# A nanobody against a DUF4325 protein

The target is a DUF4325 domain-containing protein from Photobacterium galatheae, possibly just one domain of it. The site comprises strands, their adjoining loops and flanking helices.

Target sequence: MICFNEPIEITKKFNGLSTREGGAEARKYLLNCLNTENNIIIDLGNINLSPSFADECIGRLVEAIGLDQFRARVKLVNVSVSSRTLLKLVIYQRAKLTS

Starting nanobody: QVQLVESGGGSVQAGGSLRLSCAASGYTSSLKSMGWFRQAPGKEREGVAALVGRGRITYYADSVKGRFTVSLDNAKNTVYLQMNSLKPEDTALYYCAAARRSAIIPGDPDEYDYWGQGTQVTVSA

Co-folded model of the target and the binder:
């Protein structure tokens, strides 16, 4: 699994972008990238994310590594306006659970 | 306290180039994200380009990739936006922004705490 410091195009790598199973698969991929790279960039393709995918992929990633590490090491690009609101919600909800 | 001052805006014909500057002053050593935003009449403020992760990561909106380049001169505490191949759609008020944290969503204005007053860029057909 090759994780260069280039944007990870989630919409091209995974087909299940509307399900929890697809989100969990994507999260496992991202966690593996974080084992080999100091920083990752996730390209969300300007699509509107379902709450299930956003929480399973990004929310639970925050839960796994903590908000401080997530903020330092993970960047989200091509984030649609509606997905910004959803992502901030799931990120901070999961951050509260780990404090 | 951090103050940001933009310069370099102006009017140019389509296809032309401009270079914007953002001089940062005050307690700048704590800044971890700096970026450029723009707002056209009737539109929401949008992220254009940013340096995040202590300058290790660059961000560009899809609409400007390949035409705009963001860079940093650490000695001058100045961030630049080189804008080439300008289009009428690039017409907007351009703002410099900064934060003491590494932005999670570099194109999201809510990630940034310090803002300049803006510099106008007008691109005529």
């Amino acid at each position: 699994m090759i994780c260069f410091n280039e944007p990870i195009e989630i919409t091209k790598k995974f087909n299940g972008l509307s399900t929890r199973e697809g989100g969990a698969e994507a999260r496992k991929y991202l966690l593996n990238c974080l084992n080999t790279e100091n920083n990752i960039i996730i390209d969300l393709g300007n699509i509107n994310l379902s709450p299930s995918f956003a929480d399973e992929c990004i929310g639970r990633l925050v839960e796994a590594i903590g908000l401080d590490q997530f903020r330092a090491r993970v960047k989200l690009v091509n984030v649609s306006v509606s997905s910004r609101t959803l992502l901030k919600l799931v990120i901070y909800q999961r951050a509260k659970l780990t404090s | 306290q951090v103050q940001l001052v933009e310069s370099g805006g102006g009017s140019v014909q389509a296809g032309g180039s401009l270079r914007l500057s953002c001089a940062a002053s005050g307690y700048t050593s704590s800044l971890k994200s700096m970026g450029w935003f723009r707002q056209a009449p009737g539109k929401e403020r949008e992220g254009v380009a940013a340096l995040v992760g202590r300058g290790r990561i660059t961000y560009y909106a899809d609409s400007v990739k390949g035409r705009f380049t963001v860079s940093l001169d650490n000695a001058k505490n100045t961030v630049y936006l080189q804008m080439n191949s300008l289009k009428p759609e690039d017409t907007a008020l351009y703002y410099c922004a900064a934060a003491r944290r590494s932005a999670i969503i570099p194109g999201d204005p809510d990630e940034y705490d310090y803002w300049g007053q803006g510099t106008q860029v007008t691109v005529s057909a």

Numbering is sequential along each chain, with no antibody scheme. All structures and binding changes here came from computational prediction, and none was observed experimentally. Each variant added one substitution to the current lead, the best design so far, and was compared with it.

## CDR3 and CDR2 around target Lys75

A103S added a hydroxyl to the nanobody's Ala103, in CDR3, which grazed target Lys75. The variant was predicted to bind much more weakly. It could not be placed confidently on the target, so contacts offered no explanation.

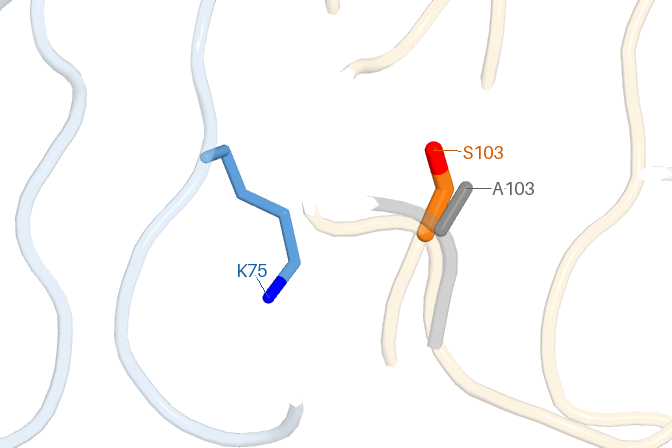
A103S laid onto the earlier design's pose near Lys75, with the old side chain gray, the new one orange and target residues blue. Each close-up shows one of several predicted models, with close polar atoms joined by dashes; a bond that most other predictions lack is treated as absent in the text.

In CDR2, R56F replaced an arginine that lightly touched target Asn39. Predicted affinity decreased sharply, and no reliable pose emerged. A rigid aromatic ring may have suited this polar spot poorly.

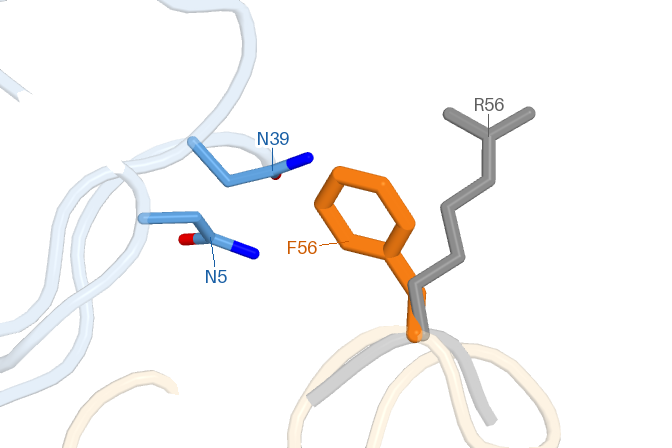
R56F laid onto the earlier design's pose, with target Asn5 and Asn39.

I104R changed a CDR3 isoleucine that packed against target Phe70, Arg71 and Leu76 and shared a backbone hydrogen bond with Leu76. This was computed to be highly unfavorable. The pose was uncertain, but a positive charge plausibly fitted badly among hydrophobic groups and beside another arginine.

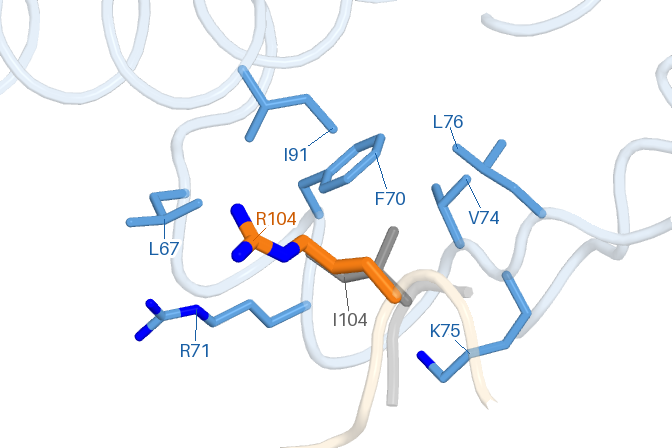
I104R with target residues including Phe70, Arg71, Leu76 and Ile91.

## The helical flank and CDR1

G107L gave a side chain to CDR3's Gly107, whose backbone hydrogen-bonded to target Arg84. The substitution was predicted to be neutral and was not kept. Leucine only brushed Arg84, and the nanobody's Ile57 lost target Ile41, while its Tyr59 and Ile104 gained packing with target Lys75 and Ile91, respectively. These changes may have cancelled out.

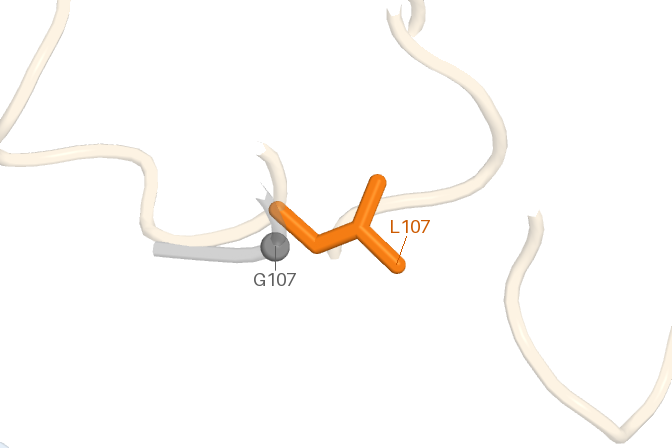
G107L, with no target residue near enough to draw.

S33T added a methyl group to a CDR1 serine with no stable target contact. Predicted binding was stronger, and this variant became the current lead. Thr33 also stayed clear of the target, but the backbone of the nanobody's Ala103 gained a hydrogen bond to target Lys75, and framework Asp62 approached the like-charged target Asp43. The benefit was probably indirect, perhaps through support of CDR3.

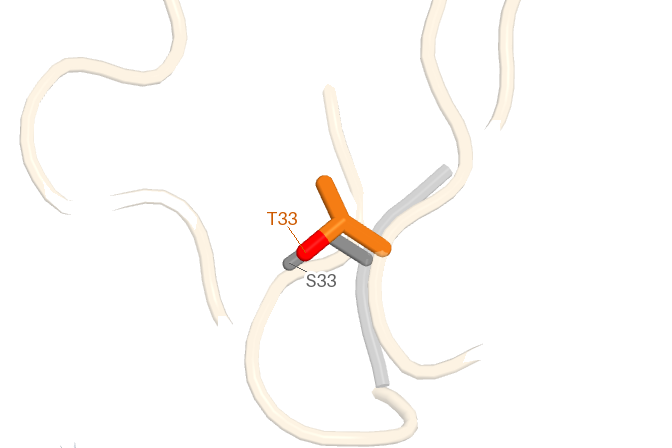
S33T, with no target residue in drawing range.

D108S removed the charge from CDR3's Asp108, which lay against target Arg84 and formed salt bridges with it and Lys88. Predicted affinity decreased. Serine preserved the packing but neither bridge, suggesting that this basic helix rewarded an acidic partner here.

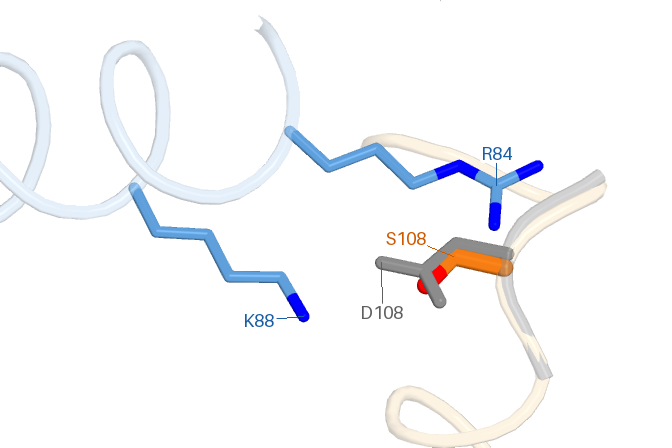
D108S with target Arg84 and Lys88.

## The strands and neighboring helices

I57F enlarged the CDR2 isoleucine that rested on target Asn39, Ile41 and Lys75. The change was predicted to be strongly deleterious. No dependable pose was found; the ring may have been too large for this patch.

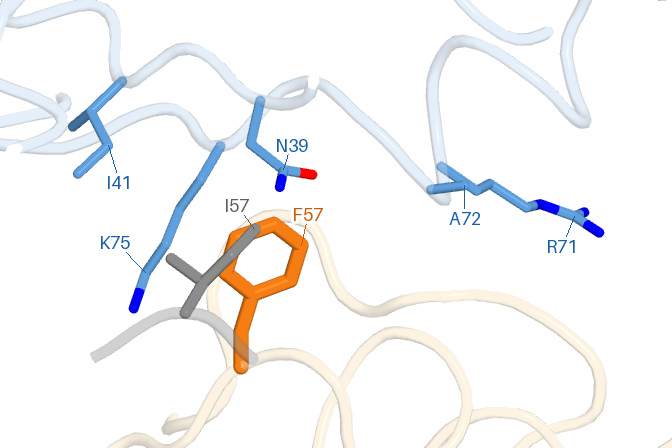
I57F with target residues including Asn39, Ile41 and Lys75.

S102N altered a CDR3 serine that hydrogen-bonded to target Lys75 and the backbone of target Arg71. Predicted binding was far weaker. Asn102 reached Arg71 through its own backbone but lost Lys75, and the Ala103 bond to that lysine vanished too. The longer amide apparently could not reproduce the hydroxyl's geometry.

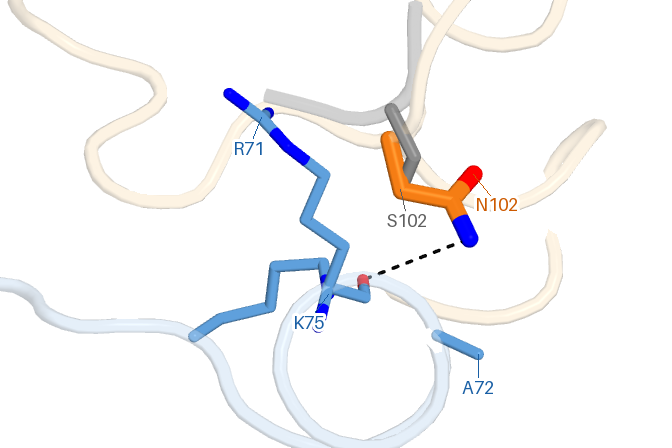
S102N with target Arg71, Ala72 and Lys75.

G107D put an acid in place of the CDR3 glycine whose backbone bonded to target Arg84. This was computed to be very unfavorable. Asp107 formed a salt bridge with Arg84, but the backbone bond disappeared, as did the bridge from the nanobody's Asp110 to target Lys88. Since leucine had been tolerated, the likely problem was an extra charge in an already acidic loop, rather than bulk.

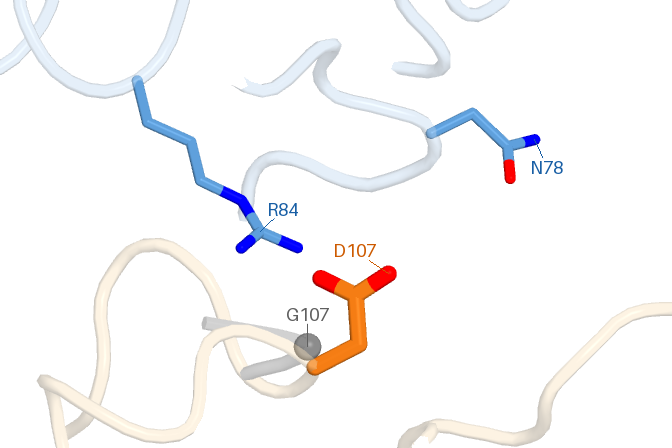
G107D with target Asn78 and Arg84.

I104V shortened CDR3's Ile104, which now contacted target Ile91 as well as Phe70, Arg71 and Leu76. The variant was predicted to bind far more weakly. Valine retained the backbone bond with Leu76 and most of the packing but missed Ile91. Hydrogen bonds from the nanobody's Ala103 and Asp62 to target Lys75 and Asn78, respectively, also went. Together with the arginine result, this suggested that both hydrophobicity and size mattered.

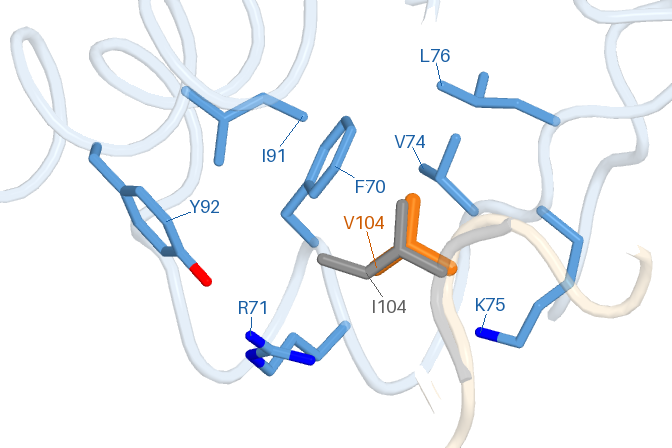
I104V with target residues including Phe70, Leu76 and Ile91.

## CDR3 along the strand edge

P106I replaced a CDR3 proline that lay against target Lys75. Predicted affinity increased, and the substitution joined S33T in the current lead. Ile106 kept that contact and added a backbone hydrogen bond with target Leu76, although the Asp62 bond to target Asn78 and the Asp108 bridge to target Arg84 were lost. Proline lacks a backbone NH, so replacing it probably allowed better pairing with the strand.

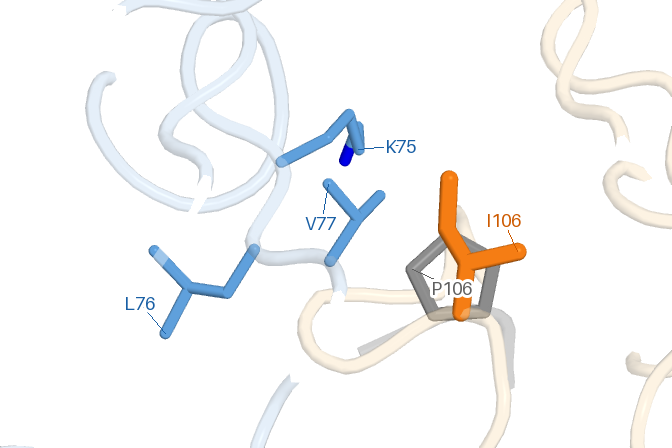
P106I with target Lys75, Leu76 and Val77.

I106T then exchanged that isoleucine, with its Lys75 packing and Leu76 bond, for a smaller polar residue. Predicted binding was much weaker. Threonine only skimmed target Leu76 and Val77, and the nanobody's Ser102 and Ala103 lost their hydrogen bonds to target Lys75, Ser102 also losing the Arg71 backbone. An NH alone therefore seemed insufficient; hydrophobic packing probably held the backbone in register.

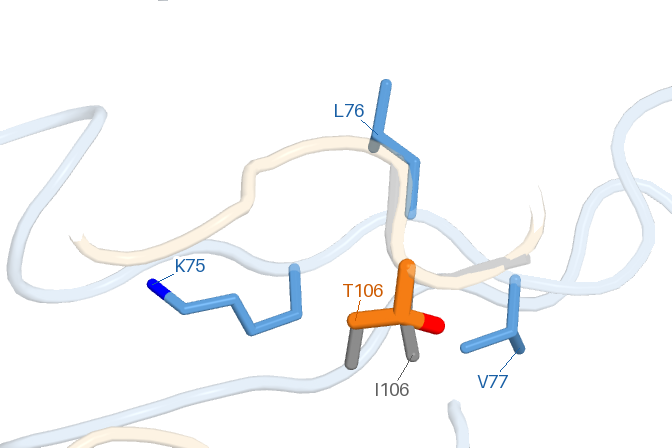
I106T with target Lys75, Leu76 and Val77.

## The rim around target Arg71 and Ala72

G53D introduced an acid at a CDR2 glycine that had no persistent target contact. The variant was predicted to bind more tightly and became the current lead. Asp53 just reached target Ala72, while the nanobody's Arg56 gained a hydrogen bond to that alanine's backbone. The aspartate may have helped orient the arginine.

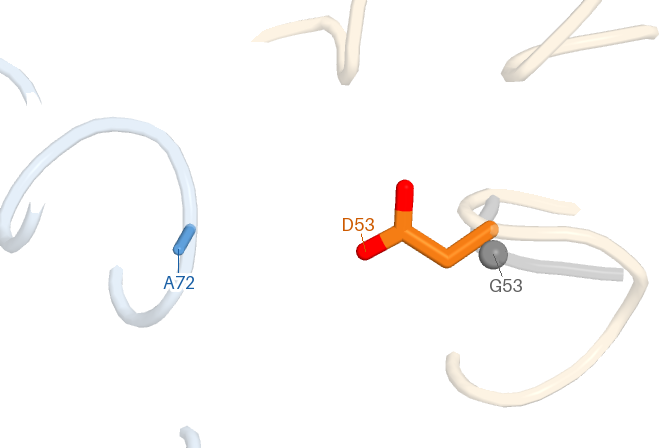
G53D with target Ala72.

R101Y replaced a CDR3 arginine lying near the like-charged target Arg71. The substitution was predicted to be deleterious. Tyrosine removed the apparent repulsion and made only glancing contact with Arg71. The contacts did not explain the loss.

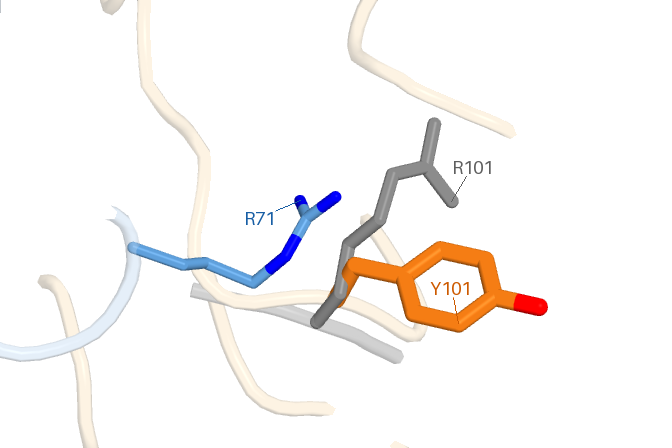
R101Y with target Arg71.

E111M changed CDR3's Glu111, which had formed a salt bridge with target Arg71 at the start but had no steady contact in the current lead. Predicted affinity decreased greatly. Methionine packed against target Lys88, and the nanobody's Val52 met target Lys75, but Arg56, Ser102 and Ala103 each lost a hydrogen bond to the target. The glutamate may have maintained the loop's shape or complemented the site's positive charge.

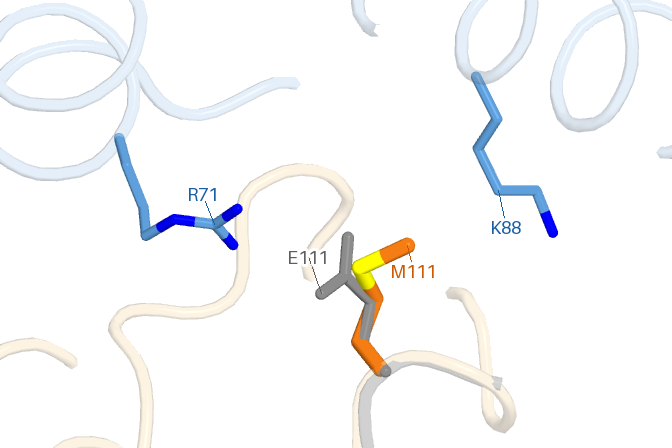
E111M with target Arg71 and Lys88.

R56S shortened CDR2's Arg56, now hydrogen-bonded to target Asn39 and the Ala72 backbone. Predicted binding was essentially unchanged, and the current lead stayed. Serine made no lasting contact, so those bonds apparently contributed little net benefit, and the gain from G53D may have had another source. Phenylalanine's earlier penalty more likely reflected its ring than the missing arginine.

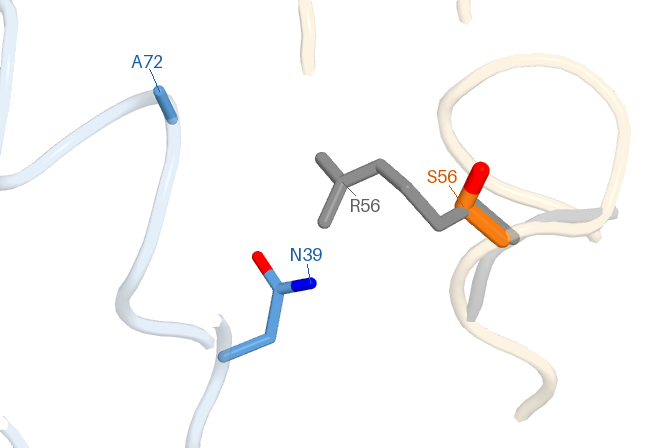
R56S with target Asn39 and Ala72.

## The whole interface

The best design carried S33T, G53D and P106I. It was predicted to bind much more tightly than the starting nanobody, with a confidently modelled interface.

Final sequence: QVQLVESGGGSVQAGGSLRLSCAASGYTSSLKTMGWFRQAPGKEREGVAALVDRGRITYYADSVKGRFTVSLDNAKNTVYLQMNSLKPEDTALYYCAAARRSAIIIGDPDEYDYWGQGTQVTVSA

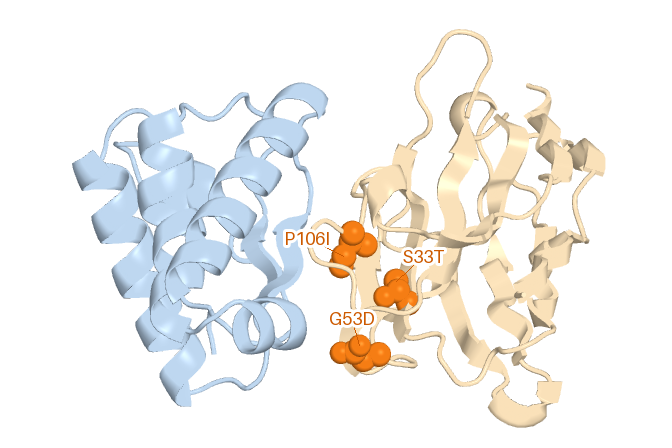
The final complex, with the target pale blue, the nanobody pale orange and side chains differing from the start as orange spheres.

For this target, the predictions favored a CDR3 running along the strand, with nanobody Ile104 and Ile106 both bonding to the backbone of target Leu76. Position 104 needed isoleucine's hydrophobic bulk beside target Phe70, and 106 preferred a hydrophobic residue with a free NH. The untested Ile105 packed between them against target Leu76, Val79, Arg84 and Lys88.

Around that core, the predictions favored nanobody Ser102 and Ala103 beside target Lys75, Ile57 against target Ile41, and an acid at 108 facing target Lys88. They also preferred Thr33, Asp53, Arg101 and Glu111, despite few direct contacts. They disfavored aromatic rings at 56, 57 and 101, larger polar residues at 102 and 103, arginine or valine at 104, threonine at 106, and an extra acid at 107.